The starting design is an antibody Fv, modelled against a DNA-packaging protein from Bacillus.

Target sequence: MKISLDEAKQYLRIDGSEDDDILTSFIVAAEEYLKDAGVTNTQAERYKIAVMILVTEWYENRGVSRVSDKASYSLQSLILQLR

Starting design: VH: QVQLVQSGAEVKKPGASVKVSCKAFGYNFTAYAMHWVRQAPGQGLEWVGFIALFMDVSRYAQKFQGRVTMTRDTSISTAYMELSRLRSDDTAVYYCARPSYYSSRGIGSWGQGTMVTVSS VL: DIQMTQSPSSVSASVGDRVTIACQASQYISDYLNWYQQRPGKAPQLLIYKATSLQSGVPSRFSGSGSGTDFTLTINSLQPEDFATYYCQQLDIYSGTFGGGTKLEIK

The two are predicted to dock like this:
Amino acid sequence: MKISLDEAKQYLRIDGSEDDDILTSFIVAAEEYLKDAGVTNTQAERYKIAVMILVTEWYENRGVSRVSDKASYSLQSLILQLR
Amino acid sequence: QVQLVQSGAEVKKPGASVKVSCKAFGYNFTAYAMHWVRQAPGQGLEWVGFIALFMDVSRYAQKFQGRVTMTRDTSISTAYMELSRLRSDDTAVYYCARPSYYSSRGIGSWGQGTMVTVSS
Amino acid sequence: DIQMTQSPSSVSASVGDRVTIACQASQYISDYLNWYQQRPGKAPQLLIYKATSLQSGVPSRFSGSGSGTDFTLTINSLQPEDFATYYCQQLDIYSGTFGGGTKLEIK
Repeated sequence: MKISLDEAKQYLRIDGSEDDDILTSFIVAAEEYLKDAGVTNTQAERYKIAVMILVTEWYENRGVSRVSDKASYSLQSLILQLR
Repeated sequence: QVQLVQSGAEVKKPGASVKVSCKAFGYNFTAYAMHWVRQAPGQGLEWVGFIALFMDVSRYAQKFQGRVTMTRDTSISTAYMELSRLRSDDTAVYYCARPSYYSSRGIGSWGQGTMVTVSS
Repeated sequence: DIQMTQSPSSVSASVGDRVTIACQASQYISDYLNWYQQRPGKAPQLLIYKATSLQSGVPSRFSGSGSGTDFTLTINSLQPEDFATYYCQQLDIYSGTFGGGTKLEIK
């Protein structure tokens, strides 16, 4: 399932293009993170949710590669479902 | 002024590898991704892939998966593309290119190109 | 993979003419379509991004239109410096497929 830059911007309520490069990087990094975590079901809508959890965390923390405890719990649940 | 300066021409034999460098000037290197695009003599443009600015993750065109690696060294503002198991149809000019200042969806600044010739 | 079909492959035109170049995607790409100009021996230069947005410094005689799968580059009142090869490109976070190119030649 493809994740569009426009979908991410809509999810984050971003209107401009100033952050297009960093958002693109976050989406690519999120998909690699999930692949490395063993996610194989990329066609489920829950996959988009998992991607957007990661993108939101990194966007709100602007380049910090950590995931908050709350987001980590939600992400781990989705990863297990998507294996 | 944005400038991308690429390494010099390479002549390689089939089965070898090539690593092309692209040194960036005139902008914050860590703020932009780097794309690589090639063009065989007399042919059209072909996207190879890009290296993202966050965590150095990369995305490659399917035909290059398993043969290409893109890296960068931010301490010297330099991006690299390495292509392995070369064959004659890899003969091309290889460009590094940076996204446009106004949108990452367009590739606005290009290096001068590096000719890679693969011949027996 | 997304395929980009560009037509015509070449066109002959005179200074002052209006030229249109078509680009068709094999699947829906929204407005993630770019146009480039390449003069002989030179690197490509971005003309239009996101289907219709003119890159800074590009003359207003260039315009882009379309969305989804069908896109058009239009050059109004062709100038001598416009004789070059033009490429469309689909670009998203997964791929960056170019069209086959359209060579614009002096009649």

The antibody sits along the target helix that includes D20 through E32. Heavy CDR-H2 covers much of that helix, heavy CDR-H3 meets its acidic beginning, and the light chain reaches across to the target's N-terminal residues. Numbering is sequential along each chain.

All structures and outcomes here come from a prediction model, and none is confirmed by experiment. Each mutant is made from the best design so far, called the baseline, and compared with it.

## Mutant 1: lysine at heavy 59

The first change is R to K at heavy position 59, in CDR-H2. The arginine rests on target V28 and forms a salt bridge with target E31. Predicted affinity falls, and the baseline stays. The model cannot place this mutant reliably, but lysine keeps the charge, so arginine's reach or its broad guanidinium group may matter.

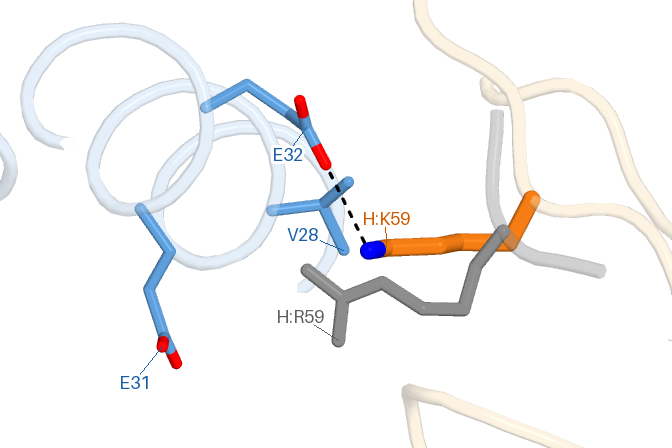
R to K at heavy position 59, with the old side chain gray, the new one orange, and target V28, E31 and E32 blue. Throughout, dashed lines are the polar contacts of just the one model drawn; only those that persist from model to model count as bonds in the text.

## Mutant 2: phenylalanine at light 94

Light Y94, in CDR-L3, lies against target K2, I3 and E31, hydrogen bonding to E31 and the I3 backbone. With Y to F at position 94, computed binding goes down sharply. No dependable pose emerges. Phenylalanine lacks only the hydroxyl, which suggests that those hydrogen bonds are important.

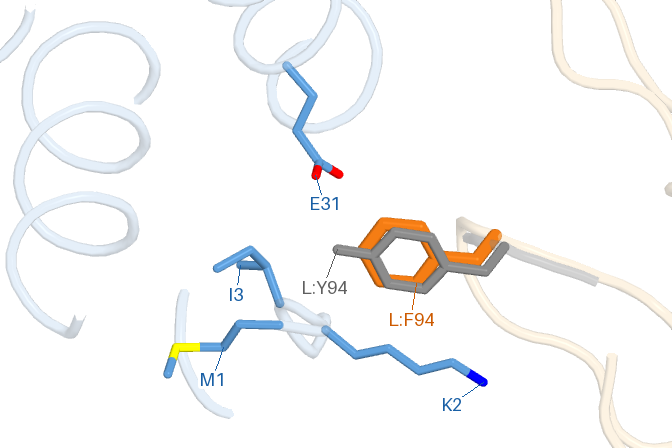
Y to F at light position 94, overlaid on the baseline pose beside target M1, K2, I3 and E31.

## Mutant 3: tyrosine at heavy 103

S to Y at heavy position 103 replaces a CDR-H3 serine that just grazes target D20. The mutant is a poorer predicted binder. Its placement is uncertain, though a large ring may be hard to fit here.

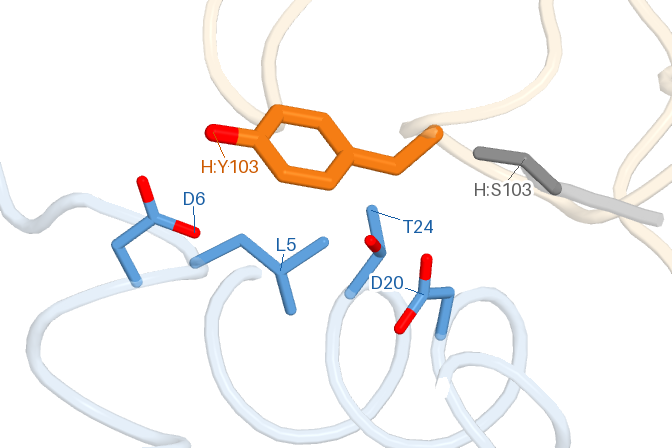
S to Y at heavy position 103, overlaid on the baseline pose near target L5, D6, D20 and T24.

## Mutant 4: aspartate at light 94

Y to D at light position 94 swaps out the tyrosine that contacts target K2, I3 and E31. By the model, this mutant is far less likely to bind, and its pose is unresolved. Aspartate is probably too short to replace the ring's contacts, and it would bring a negative charge near target E31.

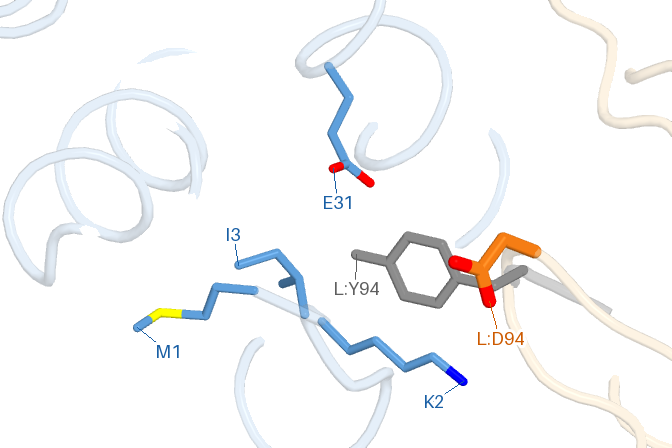
Y to D at light position 94, laid onto the baseline pose with target M1, K2, I3 and E31.

## Mutant 5: asparagine at heavy 32

In CDR-H1, Y to N at heavy position 32 changes a residue that only brushes target D21. Predicted affinity rises, and this mutant becomes the baseline.

The asparagine also only brushes D21, so local contacts do not explain the gain. Elsewhere, heavy M55 picks up target F26 and A29, and light D92 forms a salt bridge with target K2, while heavy L53 loses its packing against target D21 and I22 and its backbone hydrogen bond to S25. The benefit may come from this wider resettling.

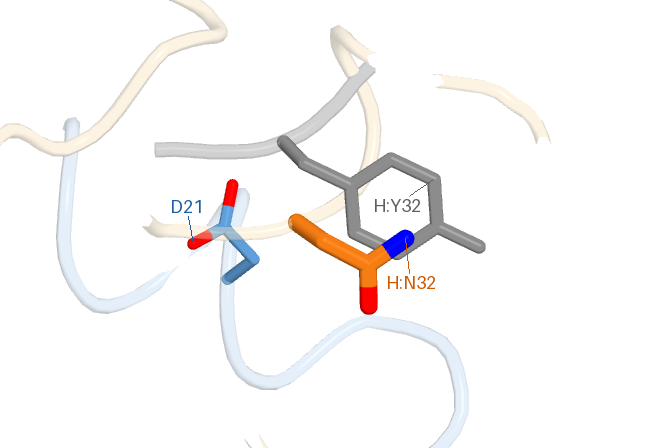
Y to N at heavy position 32, next to target D21.

## Mutant 6: tyrosine at heavy 59

R to Y at heavy position 59 puts a ring where arginine meets target V28 and E31. Computed binding drops steeply, and the arginine stays. There is no trustworthy pose to inspect, but a neutral tyrosine cannot supply the salt bridge, a likely part of the cost.

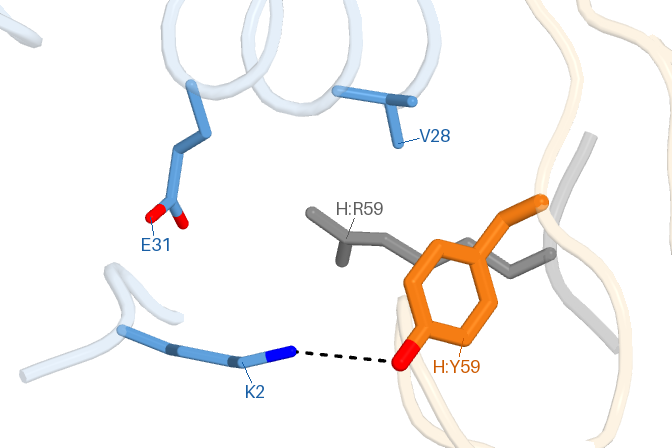
R to Y at heavy position 59, with target K2, V28 and E31.

## Mutant 7: isoleucine at heavy 55

Heavy M55, in CDR-H2, now lies across target S25, F26 and A29. Changing M to I at position 55 gives a poorer predicted binder. Isoleucine keeps F26 and A29 but loses S25. Its shorter, branched side chain may follow the helix surface less well than flexible methionine does.

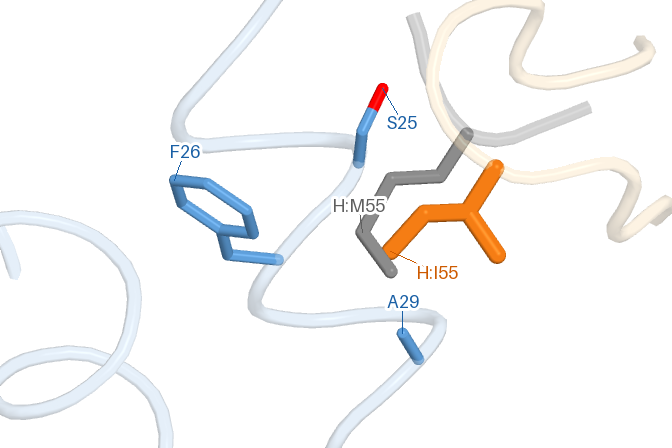
M to I at heavy position 55, against target S25, F26 and A29.

## Mutant 8: tyrosine at light 92

D to Y at light position 92 replaces the CDR-L3 aspartate that pairs with target K2. Predicted affinity falls a long way, and the model finds no convincing placement. Losing the charge pair is a plausible cause, although the added bulk could contribute too.

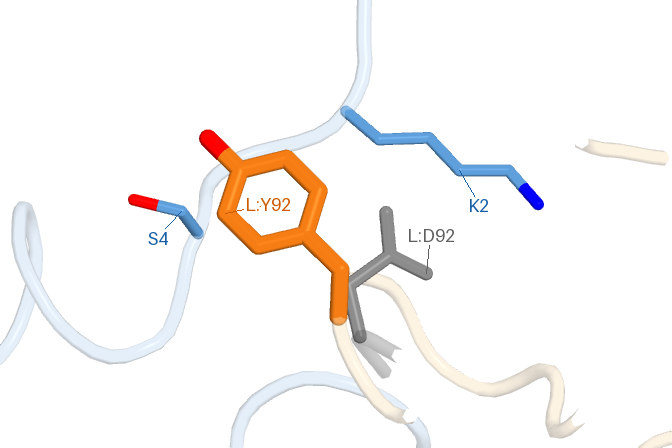
D to Y at light position 92, near target K2 and S4.

## Mutant 9: tryptophan at light 94

Y to W at light position 94 enlarges the ring that sits against target K2, I3 and E31. The result is a much poorer predicted binder, with no reliable pose. Like phenylalanine and aspartate, tryptophan cannot put a hydroxyl where tyrosine does, which may be why all three fare badly.

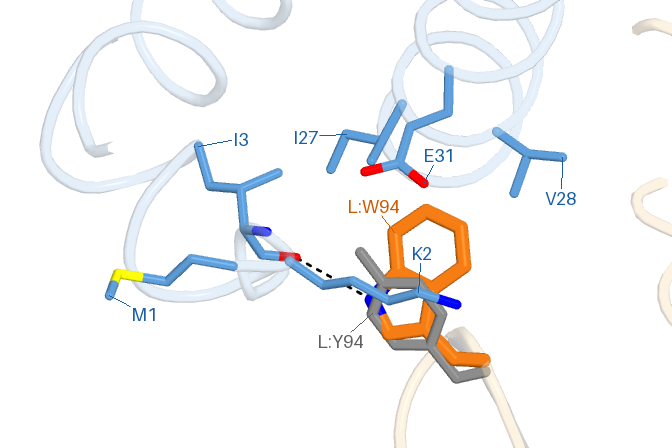
Y to W at light position 94, among target M1, K2, I3, I27, V28 and E31.

## Mutant 10: leucine at heavy 33

Heavy A33, in CDR-H1, makes a backbone hydrogen bond to target D21. With A to L at position 33, computed binding goes up, and the change joins heavy N32 in the baseline.

Leucine keeps the backbone bond and adds packing against target D21 and T24. Nearby, heavy A31 meets target I22, heavy N32 hydrogen bonds to target D21, and heavy A52 gains a backbone hydrogen bond to target S25. The larger side chain seems to fill spare room and steady the neighboring loops.

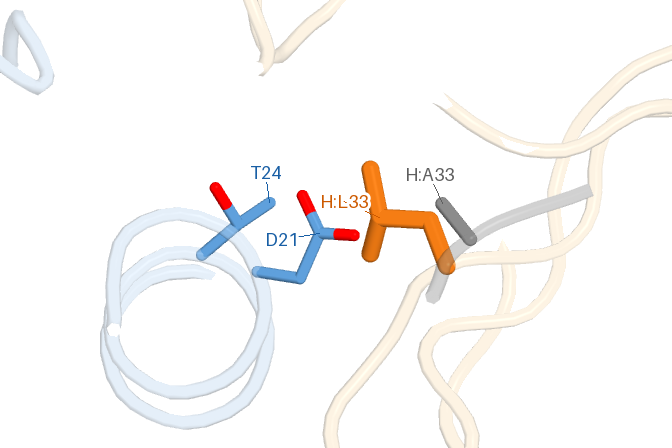
A to L at heavy position 33, beside target D21 and T24.

## Mutant 11: arginine at heavy 33

L to R at heavy position 33 brings a positive charge to where leucine touches target D21 and T24. The model rates this mutant less likely to bind, so leucine stays.

Arginine keeps those contacts and adds a salt bridge with D21. However, heavy N32 loses its hydrogen bond to that aspartate, and heavy P99 no longer packs against it. A new charge pair may not repay what it displaces.

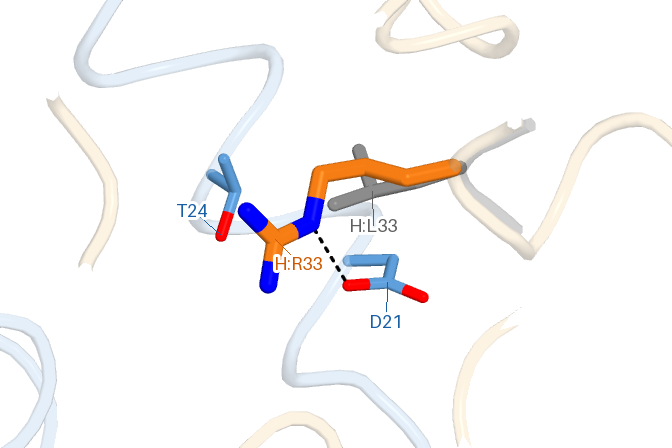
L to R at heavy position 33, with target D21 and T24.

## Mutant 12: tyrosine at heavy 55

In the current baseline, heavy M55 contacts target S25, F26, A29 and W58, with a backbone hydrogen bond to S25. After M to Y at position 55, predicted affinity falls. Tyrosine holds only F26 and A29, and nearby heavy-chain hydrogen bonds disappear, although the light chain gains some contact. As with isoleucine, a stiffer shape appears to fit less well.

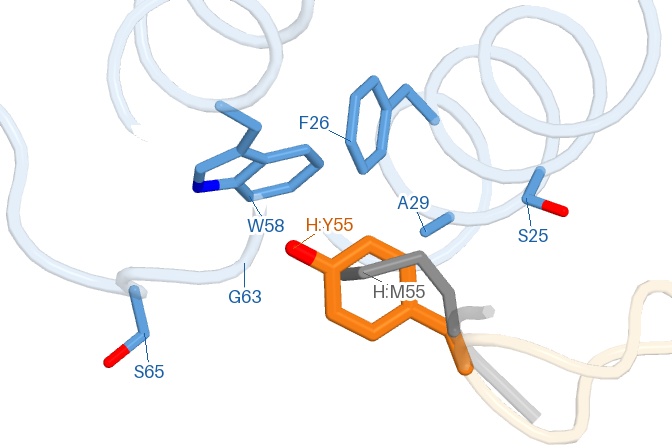
M to Y at heavy position 55, with target S25, F26, A29, W58, G63 and S65.

## Mutant 13: valine at heavy 59

R to V at heavy position 59 shortens the side chain that spans target V28 and E31. Computed binding goes down heavily. Valine still touches V28, but the salt bridge is gone, the pose shifts, and heavy N32 and A52 lose their hydrogen bonds to the target. Hydrophobic contact alone seems insufficient here.

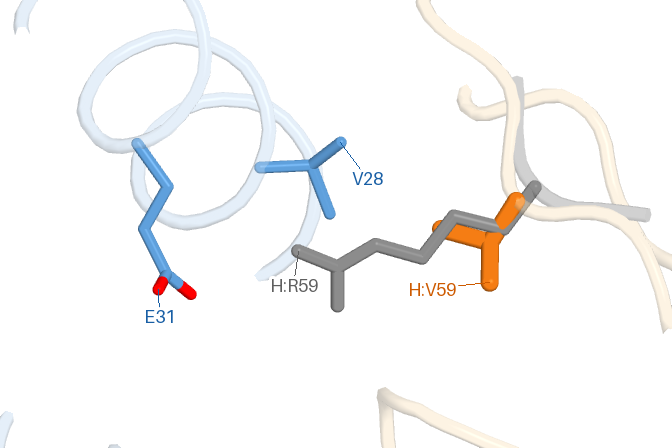
R to V at heavy position 59, near target V28 and E31.

## Mutant 14: lysine at heavy 33

L to K at heavy position 33 replaces the leucine lying against target D21 and T24. This mutant is a far poorer predicted binder.

Lysine touches and hydrogen bonds to T24 but gives up the backbone bond to D21. Heavy L53 and F54 now make backbone bonds to that aspartate, and heavy F50 loses target V28. Together with arginine, this suggests that a long, charged side chain here disturbs the surrounding fit.

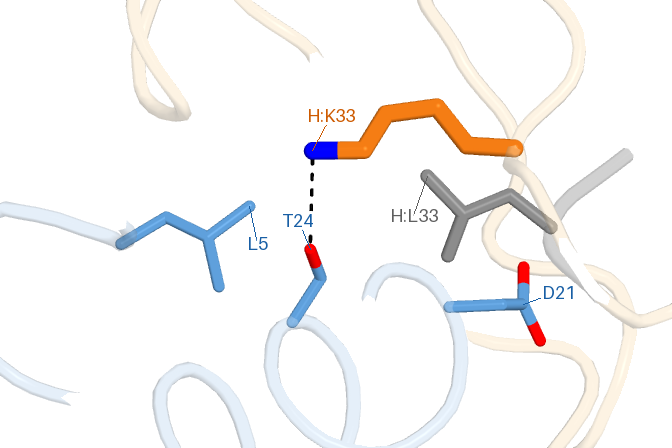
L to K at heavy position 33, with target L5, D21 and T24.

## Mutant 15: histidine at light 27

Q to H at light position 27 alters a CDR-L1 residue in glancing contact with target K2. Predicted affinity is essentially unchanged, and the baseline keeps glutamine. Histidine makes no consistent target contact, so this edge position probably contributes little with either residue.

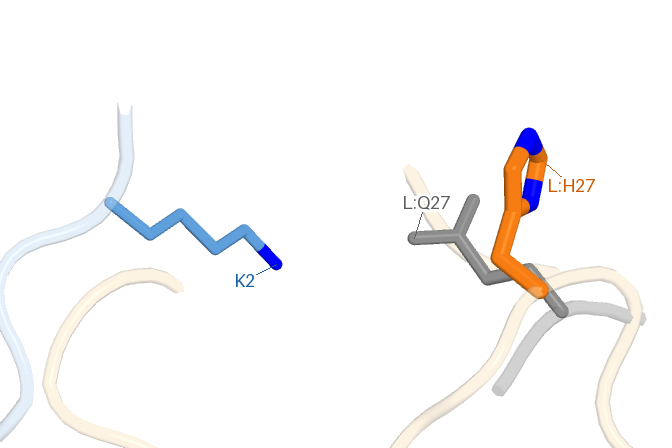
Q to H at light position 27, near target K2.

## Mutant 16: tyrosine at heavy 32

N to Y at heavy position 32 returns the starting residue, replacing an asparagine that touches and hydrogen bonds to target D21. Computed binding goes up, making this the baseline.

Tyrosine packs against D21 without the hydrogen bond, and heavy A31 loses target I22, so the contacts offer no clear explanation. Asparagine is favored beside heavy A33 and tyrosine beside heavy L33, which suggests that the neighbor sets the preference.

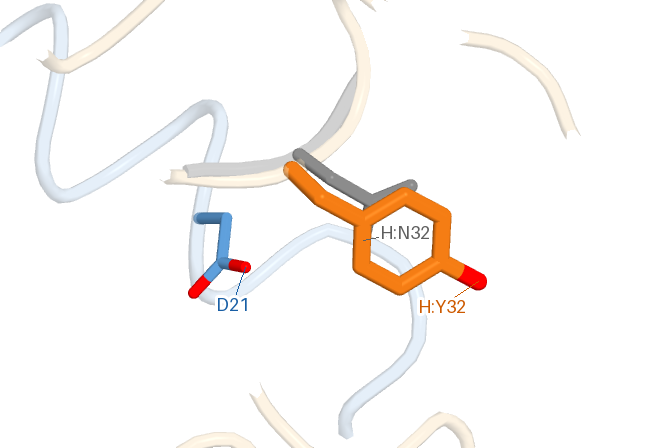
N to Y at heavy position 32, beside target D21.

## Mutant 17: histidine at heavy 99

P to H at heavy position 99 replaces a CDR-H3 proline resting on target D21. By the model, the mutant is much less likely to bind, and proline stays. Histidine keeps the contact and adds a hydrogen bond to D21, but heavy F50 loses target T24. Proline's compact, rigid ring may support the loop in a way the extra bond cannot replace.

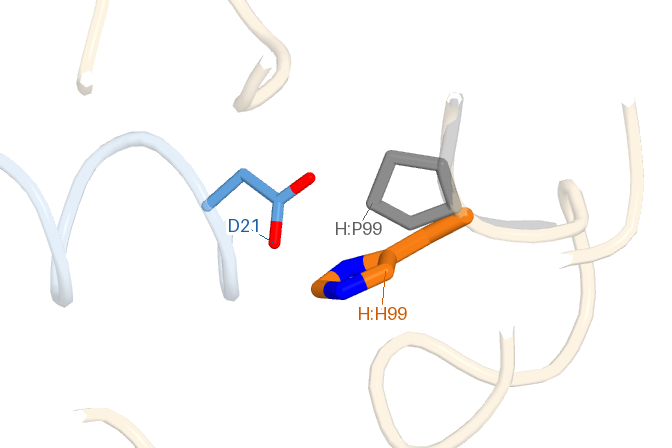
P to H at heavy position 99, next to target D21.

## What the target wants

The best design overall is mutant 16, a far better predicted binder than the start. Because heavy position 32 returns to tyrosine, its only net change is A to L at heavy position 33.

Final design: VH: QVQLVQSGAEVKKPGASVKVSCKAFGYNFTAYLMHWVRQAPGQGLEWVGFIALFMDVSRYAQKFQGRVTMTRDTSISTAYMELSRLRSDDTAVYYCARPSYYSSRGIGSWGQGTMVTVSS VL: DIQMTQSPSSVSASVGDRVTIACQASQYISDYLNWYQQRPGKAPQLLIYKATSLQSGVPSRFSGSGSGTDFTLTINSLQPEDFATYYCQQLDIYSGTFGGGTKLEIK

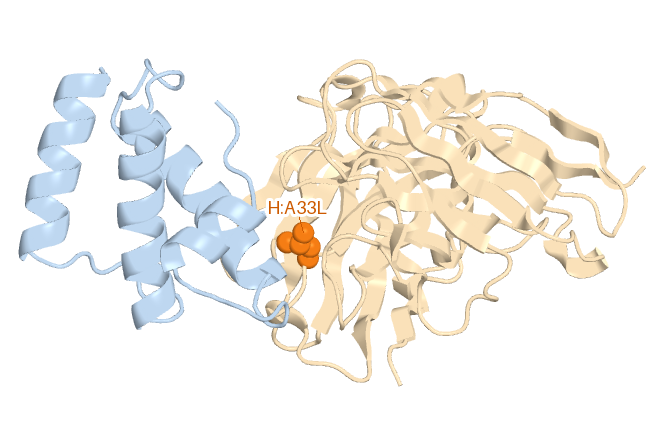
The whole final complex, with the target pale blue, the binder pale orange, and the A to L change at heavy position 33 as orange spheres.

The final interface is confidently modelled, and the predictions favor well-fitted hydrophobic side chains along the target helix. Leucine at heavy 33 covers target D21 and T24, with tyrosine preferred beside it at heavy 32. Flexible methionine at heavy 55 reaches target S25, F26, A29 and W58, and proline suits heavy 99. Heavy F50, F54 and V57 and light I93 add further packing, though no mutant tests them.

Around that packing, the model favors specific polar partners: arginine at heavy 59 for target E31, aspartate at light 92 for target K2, and tyrosine at light 94 for target E31 and the I3 backbone. Heavy S104 and R105, also untested, pair with target D20 and D6 respectively.

The predictions argue against even conservative swaps at heavy 59 and light 94, long positive side chains at heavy 33, branched or aromatic replacements at heavy 55, and aromatic rings at heavy 99, heavy 103 or light 92. An added salt bridge or hydrogen bond to target D21 is no guarantee of higher predicted affinity, so judge each new contact alongside what its neighbors lose.